The starting design is an antibody Fv set against a nucleotidyltransferase domain-containing protein from Gammaproteobacteria, with the heavy chain making most of the contacts.

Target sequence: MAGLERLADVYGFGSYFKGESNFNDIDILIVQNSNSFKSCKVAISLKKNLLARVDKVSVTMLSKSEESEVNFIEKASAKHLSPYNGKNLCEIIAAIEDISSVCK

Starting design: VH: QVQLVQSGAEVKKPGSSVKVSCKASGGTSRVYSIHWVRQAPGQGLEWIGRIVPQSGRTNYNQKFKGRATITADKSTSTAYMELSSLRSEDTAVYYCARYDYSGDTVFIYWGQGTLVTVSS VL: QIQLTQSPSSLSASVGDRVTITCSASSSVNGIYWYQQKPGKAPKAWIYYTSNLASGVPSRFSGSGSGTDYTLTISSLQPEDFATYYCQQANYPPRTFGGGTKVEIK

Computed backbone of the complex, before any changes:
């Protein structure tokens, strides 16, 4: 827990995260917290893992600077779900659906 | 370590409602869920539903949809389950269970149970 | 909804016996939880994500399986292991439990 490197942040938005029973997609935003090669690779890996494990998930990726430029979080009323450190996929999935996938 | 303390036993008439509380003390996980499970006398475990307080998402077993309502108050670390239109077959011990997620580990804590007896 | 069938529903065994309990899912799941429950008590988490022992669970317990077929094994049964064991799938809502396996002293 302590000393976890924060490489990305994960947000939920859209009708699913507003609690609506009638939704088409589970909308996820991944914001890369740095422009480093490691941060980029980790975010891409997270997107791939979510697409493989969470049905109906739709993933948008932005860098921190891109998000600041378009103000996506505020405009979408996006809800912060969890930071991502490359090793806590199960926490992310639980924050989305609580579908206890095998994450090892 | 997390402890879950549930409200006391209740005796209810058919057609009424019951609201059971589950208060957590401790717990450091950012991501957790609160589940409600019941066990009729001499029977197995039956999942009612859950809430993820961080997202506000709930899911219910369709058997209870329309009758069960699960809520959470993050400021008091308390979850609630309300069951309406009670019948005698709703007589059971009602448990809350908390799943705390941390990395690739999950910690699962159970409340002591709340007996709800529905009789005329 | 996914139905879990536990087998056997009950068994009698002696201290020191190897005990195996099965949990069969009606369609493929990607992991199973196991719980131990003693009479008059709440269930306790025993195994999570198929094979990981919950805190305080003795190493004589193990879990394995994939797809539709899962097992809980006790390598050498001890007096404190007499209880009912439940499996649970947590992959597809609603979460469902197996019917339980009661382990009794012979």
């Amino acid at each position: 827990m302590a000393g976890l490197e924060r490489l990305a942040d994960v947000y939920g938005f859209g009708s699913y995260f507003k609690g609506e029973s009638n939704f088409n997609d589970i909308d996820i935003l991944i914001v890369q917290n740095s422009n480093s090669f490691k941060s980029c690779k980790v975010a891409i890996s997270l997107k791939k893992n979510l697409l493989a494990r969470v049905d109906k998930v739709s993933v948008t990726m932005l860098s921190k600077s891109e998000e600041s430029e378009v103000n996506f979080i505020e405009k979408a009323s996006a809800k912060h779900l969890s930071p991502y450190n490359g090793k806590n996929l199960c926490e992310i999935i639980a924050a989305i659906e609580d579908i206890s996938s095998v994450c090892k | 370590q997390v402890q879950l303390v549930q409200s006391g036993a209740e005796v209810k008439k058919p057609g009424s409602s019951v609201k059971v509380s589950c208060k957590a003390s401790g717990g450091t996980s950012r991501v957790y869920s609160i589940h409600w499970v019941r066990q009729a006398p001499g029977q197995g475990l039956e999942w009612i539903g859950r809430i993820v307080p961080q997202s506000g998402r709930t899911n219910y077993n369709q058997k209870f949809k329309g009758r069960a309502t699960i809520t959470a108050d993050k400021s008091t670390s308390t979850a609630y389950m309300e069951l309406s239109s009670l019948r005698s077959e709703d007589t059971a011990v009602y448990y809350c269970a908390r799943y705390d997620y941390s990395g690739d580990t999950v910690f699962i804590y159970w409340g002591q149970g709340t007996l709800v007896t529905v009789s005329s | 909804q996914i139905q879990l069938t536990q087998s056997p529903s009950s068994l009698s065994a002696s201290v020191g016996d190897r005990v195996t309990i099965t949990c069969s899912a009606s369609s493929s799941v990607n992991g199973i939880y196991w719980y131990q429950q003693k009479p008059g008590k709440a269930p306790k988490a025993w195994i999570y994500y198929t094979s990981n022992l919950a805190s305080g669970v003795p190493s004589r317990f193990s879990g394995s399986g994939s797809g539709t077929d899962y097992t809980l094994t006790i390598s050498s049964l001890q007096p404190e292991d007499f209880a009912t064991y439940y499996c649970q799938q947590a992959n597809y809502p609603p979460r469902t439990f197996g019917g339980g396996t009661k382990v009794e002293i012979k």

All structures and binding outcomes here are computed, and none has been tested experimentally. Binder residues are labelled heavy or light and numbered sequentially along each chain; other numbered residues belong to the target.

Heavy Ser33, His35, Arg50 and Tyr101 converge on target Asp98, as does light Arg95. Heavy Val31 rests on the helix just before it, while heavy CDR2 reaches from the strand around target Leu81 to Tyr16 and Glu20. The light chain lies along the target's C-terminal tail.

Editing light Asn52 to Asp sharply lowers predicted affinity relative to the start, which remains the running best. The Asn hydrogen-bonds to target Lys104, so an acid might seem a natural partner. However, the variant cannot be placed reliably on the target, and that contact does not explain the loss.

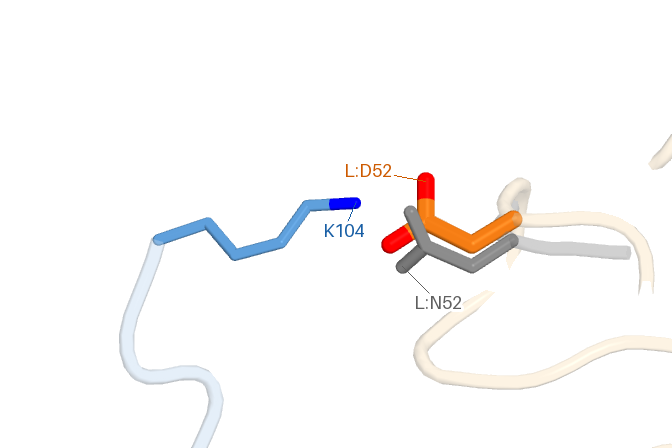
Light Asn52 to Asp, overlaid on the earlier pose near target Lys104, with the old side chain gray, the new one orange and target residues blue. Each close-up shows one of several predicted models, with close polar atoms joined by dashes; the discussion ignores those that don't recur across predictions.

With heavy Arg30 to Ser, the binder is a weaker predicted hit than the running best. The Arg, in CDR1, leans against target Pro83. Ser is probably too short to reach that strand, although there is no dependable pose to confirm it.

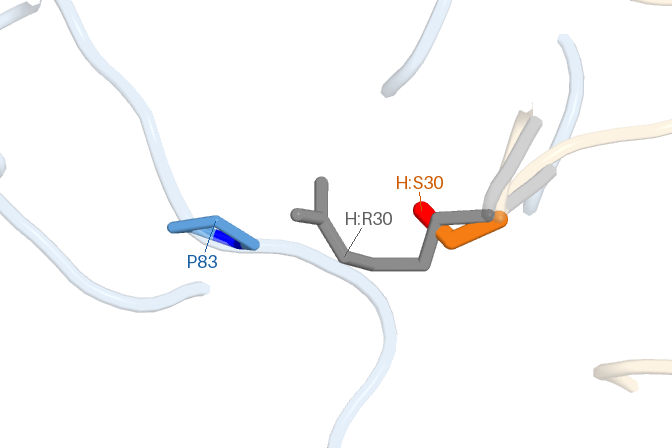
Heavy Arg30 to Ser, beside target Pro83.

Carrying heavy Val31 to Ile, the binder forms a weaker modelled interaction than the running best. Val fits against target Glu91, Ala94 and Ala95. The variant's placement is uncertain, but a close fit over small helix residues may leave little room for another carbon.

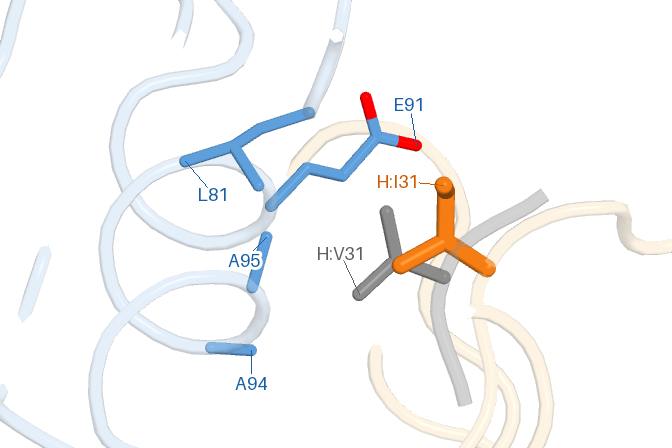
Heavy Val31 to Ile, overlaid on the earlier pose near target Glu91, Ala94 and Ala95.

If heavy Arg57 to Asp is applied, binding is expected to fall steeply. Arg hydrogen-bonds to the backbone of target Tyr16 and Glu20 and lies against Tyr16. No convincing pose emerges with Asp, which presumably lacks both the reach and the donors to engage that backbone.

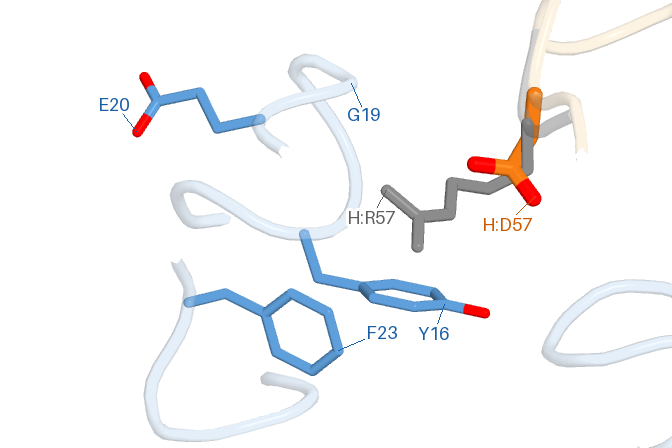
Heavy Arg57 to Asp, overlaid on the earlier pose near target Tyr16 and Glu20.

For heavy Gln54 to Leu, the result is a large gain in predicted binding over the running best. This CDR2 Gln touches target Leu81 and hydrogen-bonds to its backbone. Leu gives up the bond but keeps the packing, which suggests that a nonpolar partner for Leu81 is worth more here. The edit is carried forward.

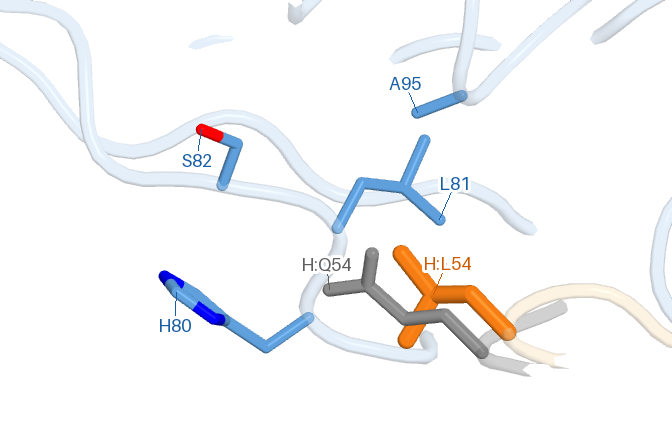
Heavy Gln54 to Leu, with target His80, Leu81, Ser82 and Ala95.

Changing heavy Ser33 to Phe greatly lowers computed affinity against the new running best. Ser belongs to the polar cluster that hydrogen-bonds to target Asp98. Phe removes the hydroxyl and probably crowds the cluster, though the model settles on no clear arrangement.

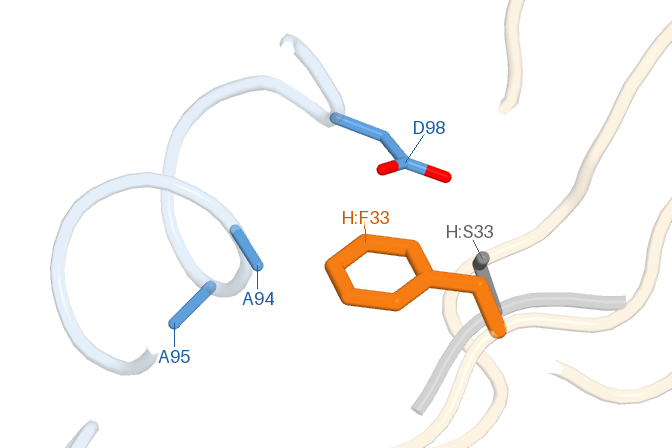
Heavy Ser33 to Phe, overlaid on the earlier pose near target Asp98.

The binder with heavy Arg30 to Ile is a far weaker predicted hit than the running best, in which the Arg now rests on target Ser82. The variant has no trustworthy pose. A branched hydrophobic side chain seems unable to replace a long, flexible, polar-tipped one beside this strand.

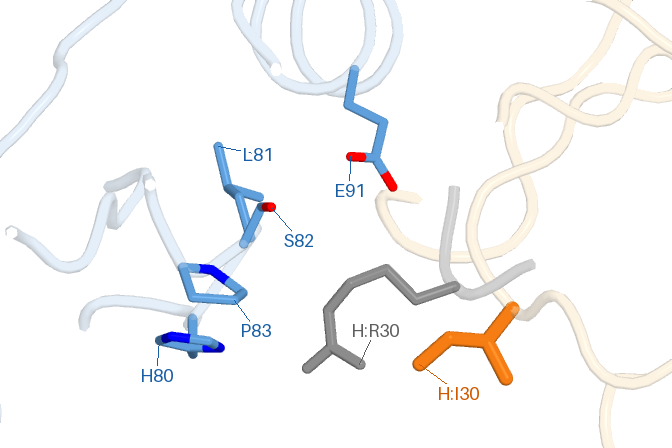
Heavy Arg30 to Ile, overlaid on the earlier pose near target Ser82 and Pro83.

With heavy Ser55 to Tyr, the modelled interaction is weaker than that of the running best. Ser touches only target Phe17, whereas Tyr contacts Tyr16, Phe17 and Lys79 and hydrogen-bonds to the backbone of Ala95 and Ile96. Meanwhile, heavy Arg50 loses its salt bridge to Glu97, heavy Leu54 leaves Leu81, and heavy Tyr101 leaves Ser100. The ring appears to make its contacts at the expense of others.

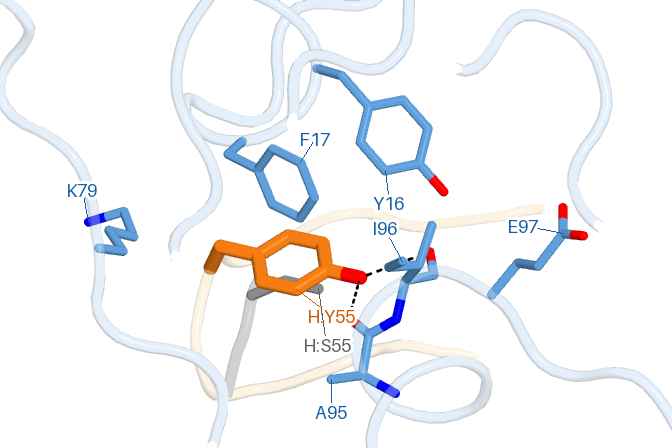
Heavy Ser55 to Tyr, among target Tyr16, Phe17, Lys79, Ala95 and Ile96.

Apply heavy Arg57 to Trp, and predicted binding drops a long way. In the running best, Arg bonds to the backbone of target Tyr16 and Glu20 and touches both Tyr16 and Phe23. Those aromatic neighbours might seem to suit Trp, but its placement is unresolved. Taken with the Asp variant, this points to a need for Arg's reach and multiple donors.

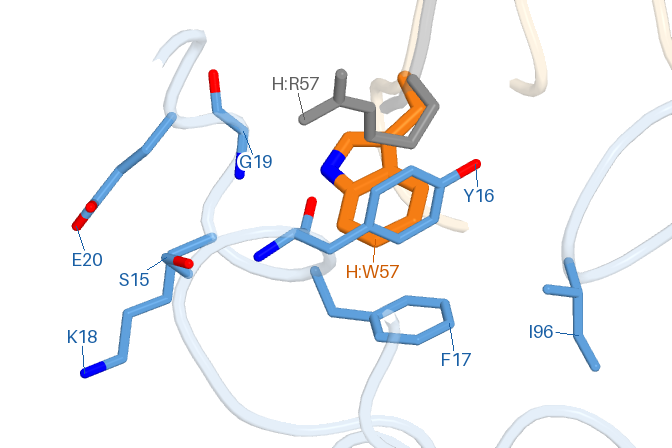
Heavy Arg57 to Trp, overlaid on the earlier pose near target Tyr16, Phe17 and Glu20.

The heavy Val52 to Asp variant shows a large loss in computed binding relative to the running best. Val only grazes target Ala94, Ala95 and Asp98. With no reliable pose to inspect, the likely explanation is that the edit puts a partly buried negative charge beside Asp98.

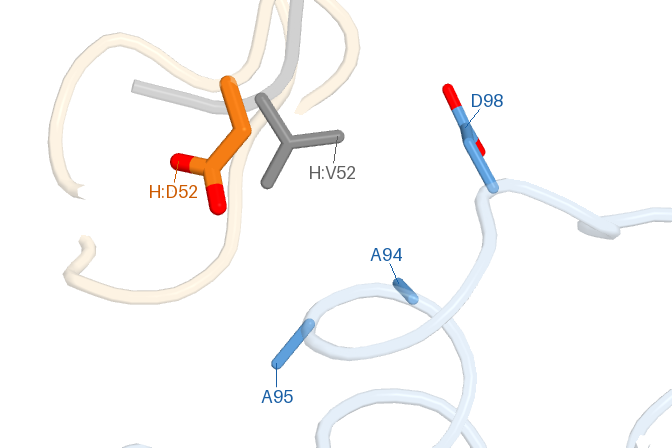
Heavy Val52 to Asp, overlaid on the earlier pose near target Ala94, Ala95 and Asp98.

Editing heavy Ser55 to Ile raises predicted affinity, and this variant becomes the running best. Ile keeps the contact with target Phe17 and adds one with Ile96. It seems large enough to bridge these hydrophobic residues without the disruption that accompanies Tyr.

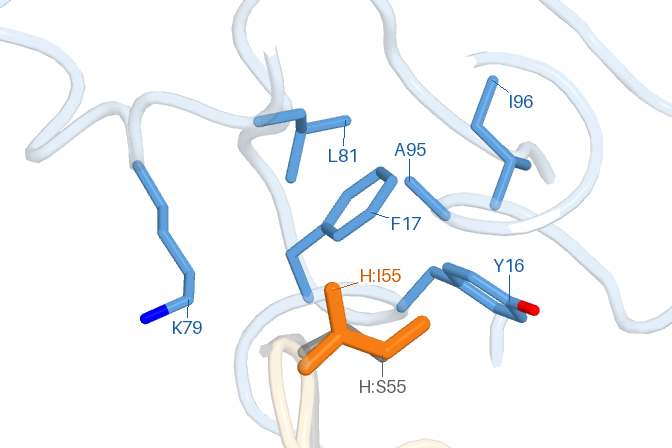
Heavy Ser55 to Ile, with target Phe17 and Ile96.

With light Arg95 to Tyr, the binder is a stronger predicted hit than the running best, and the edit is kept. This CDR3 Arg forms a salt bridge with target Asp98 and bonds to its backbone. Tyr instead bonds to the backbone of Glu97 and lies against Ile99. Heavy His35 and Tyr99 also gain packing with target Ile99, and heavy Tyr101 bonds to its backbone, while light Tyr49 loses a bond to the backbone of Ser101. Enclosing Ile99 plausibly outweighs the lost charge pair, since the heavy chain still surrounds Asp98.

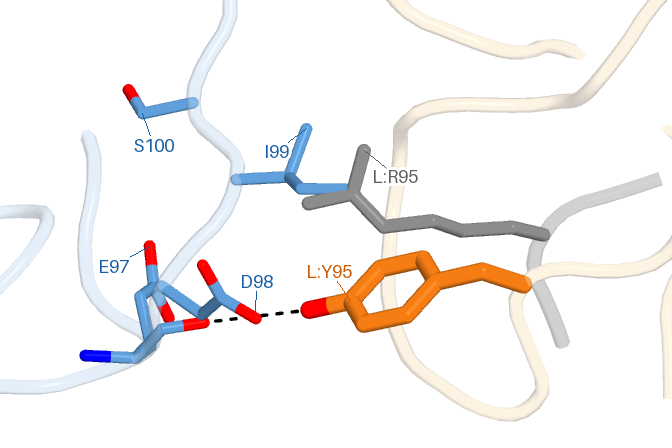
Light Arg95 to Tyr, with target Glu97, Asp98, Ile99 and Ser100.

Carrying heavy Tyr101 to Thr, the binder forms a much weaker modelled interaction than the running best. This CDR3 Tyr contacts target Ala94 and Cys103 and hydrogen-bonds to Asp98 and the backbone of Ile99. Thr touches Cys90 and Ala94 but makes neither bond. Light Ala90 gains contact with Ile99 as light Tyr49 loses it. The ring probably matters both for packing and for delivering a hydroxyl where Thr cannot reach.

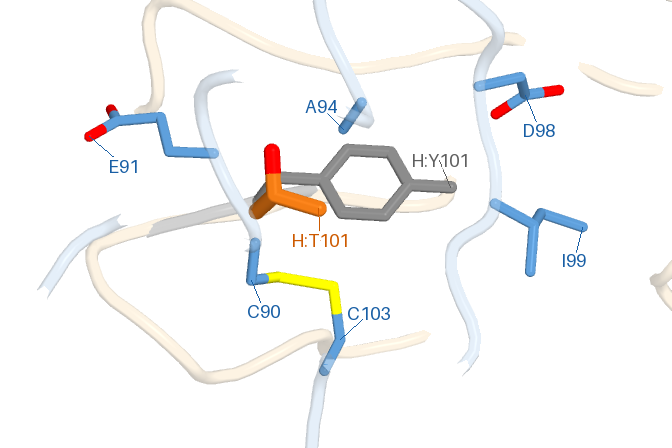
Heavy Tyr101 to Thr, with target Cys90, Ala94, Asp98, Ile99 and Cys103.

If heavy Asp104 to Asn is applied, binding is expected to stay about flat, so the running best is unchanged. The salt bridge to target Lys104 goes, but the bond between their backbones survives. Asn touches Cys90 and bonds to the backbone of Lys87, Leu89 and Cys90. Elsewhere, heavy Arg30 bonds to His80 and heavy Gly103 to Glu91, while heavy Val31 loses its Glu91 contact. The gains and losses apparently cancel.

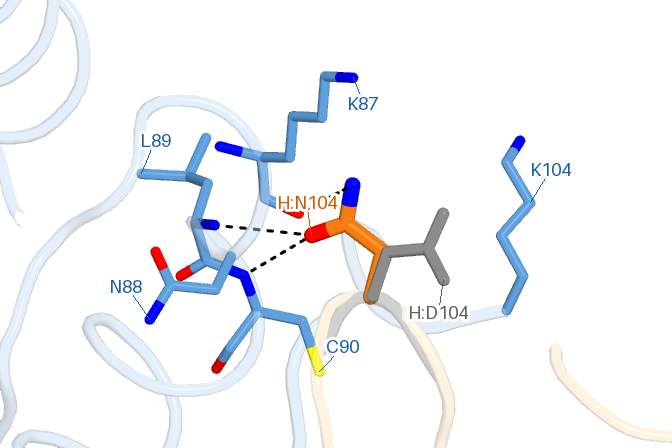
Heavy Asp104 to Asn, with target Lys87, Leu89, Cys90 and Lys104.

For heavy Asp104 to Glu, predicted binding is roughly level with the running best, and Asp stays. Glu retains the charge but loses the salt bridge, keeping just the backbone pairing with target Lys104. Heavy Gly103 gains a bond to Glu91, and light Tyr95 loses its bond to Glu97. Both edits at this position suggest that the salt bridge is dispensable.

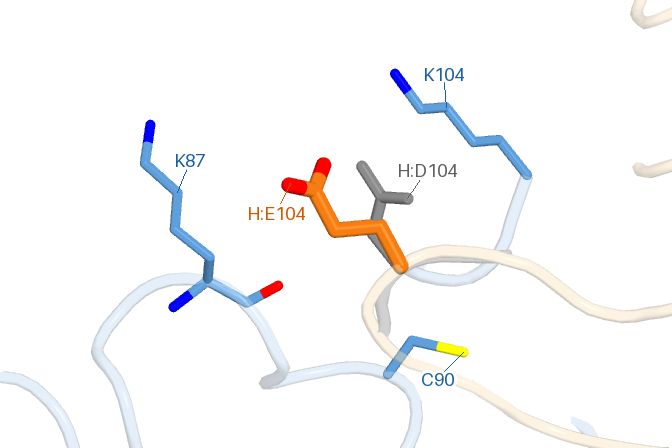
Heavy Asp104 to Glu, with target Lys87, Cys90 and Lys104.

Changing heavy His35 to Ile lowers computed affinity. His hydrogen-bonds to target Asp98 and touches Ile99, whereas the replacement makes no lasting target contact. Heavy Tyr101 and light Tyr95 lose their bonds to the target backbone, and light Tyr49 trades contact with Cys103 for a bond to the backbone of Ser101. His may therefore help hold the tail in place for its neighbours.

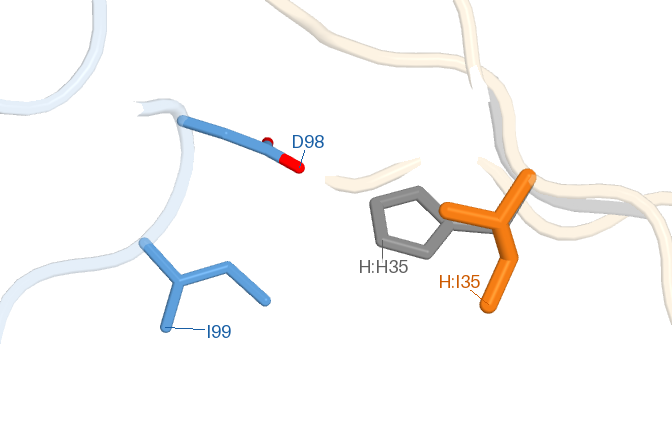
Heavy His35 to Ile, with target Asp98 and Ile99.

When heavy Val31 to Ile is made in the current running best, the modelled interaction is far weaker. Like Val, Ile contacts target Glu91, Ala94 and Ala95, so the local contacts do not explain the drop. Heavy Gly103 gains a bond to Glu91, but light Tyr49 loses its hold on Ile99 and Ser100. The extra bulk may shift how the Fv sits, which would fit a loss in both backgrounds.

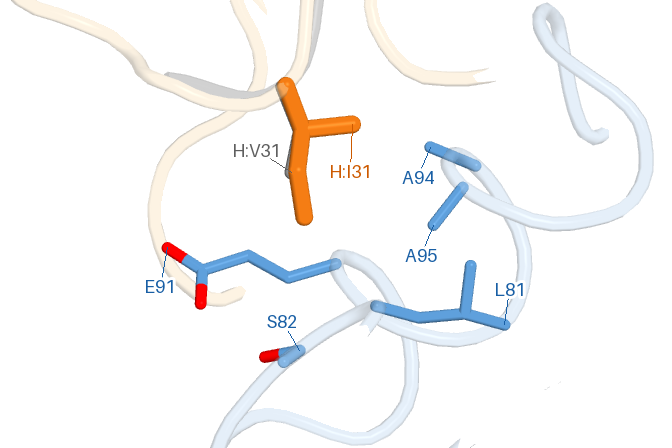
Heavy Val31 to Ile, with target Glu91, Ala94 and Ala95.

Apply heavy Arg30 to Leu, and predicted binding falls sharply. In this running best, Arg bonds to the backbone of target Leu81 and both touches and bonds to Ser82. Leu cannot make side-chain hydrogen bonds, and the variant finds no reliable pose. As with Ser and Ile, the missing feature is probably length combined with a polar tip.

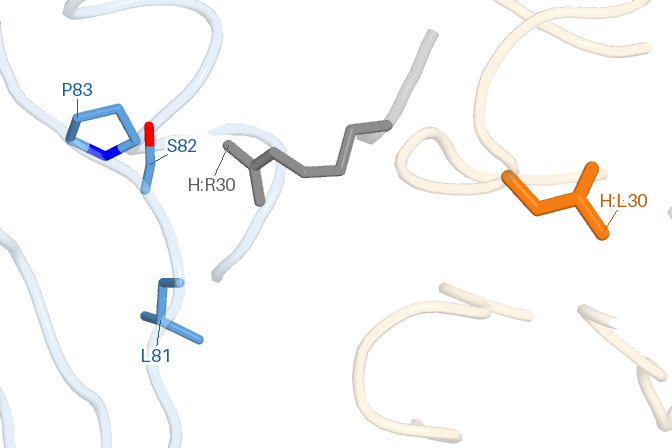
Heavy Arg30 to Leu, overlaid on the earlier pose near target Leu81, Ser82 and Pro83.

The best design overall combines heavy Gln54 to Leu, heavy Ser55 to Ile and light Arg95 to Tyr. It is predicted to bind far better than the start, and its interface is modelled with confidence.

Final design: VH: QVQLVQSGAEVKKPGSSVKVSCKASGGTSRVYSIHWVRQAPGQGLEWIGRIVPLIGRTNYNQKFKGRATITADKSTSTAYMELSSLRSEDTAVYYCARYDYSGDTVFIYWGQGTLVTVSS VL: QIQLTQSPSSLSASVGDRVTITCSASSSVNGIYWYQQKPGKAPKAWIYYTSNLASGVPSRFSGSGSGTDYTLTISSLQPEDFATYYCQQANYPPYTFGGGTKVEIK

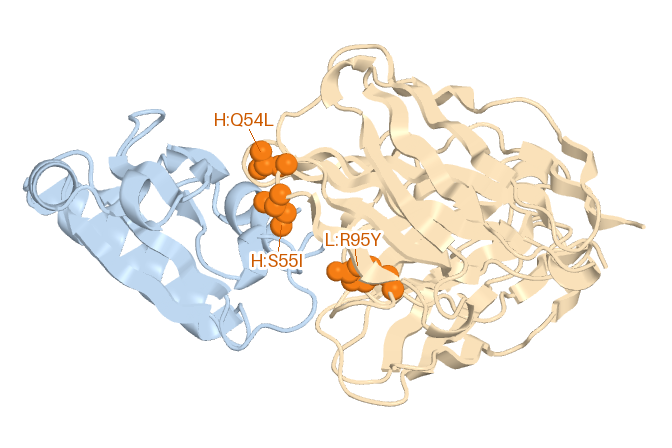
The final complex, with the target pale blue, the binder pale orange and side chains that differ from the start as orange spheres.

Against this target, the predictions favor a binder that surrounds Asp98 with polar partners and Ile99 with rings. Heavy Ser33, His35 and Tyr101 hydrogen-bond to Asp98, and heavy Arg50 supplies the opposite charge. Heavy His35 and Tyr99 enclose Ile99 together with light Tyr33, Tyr49 and Tyr95. In heavy CDR2, medium-sized aliphatic side chains are preferred, with heavy Leu54 against Leu81 and heavy Ile55 against Phe17. Heavy Arg30 and Arg57 provide long hydrogen-bond donors to the target backbone, and compact heavy Val31 suits the helix. Heavy position 104 is more forgiving, pairing with the backbone of Lys104 as Asp, Asn or Glu.

The predictions argue against extra bulk at heavy 31 and 33, a Tyr at heavy 55, and Asp at heavy 52, heavy 57 or light 52. They also disfavor giving up heavy Arg30, His35, Arg57 or Tyr101. Added local contacts are not enough to justify an edit, so check what the rest of the interface loses in exchange.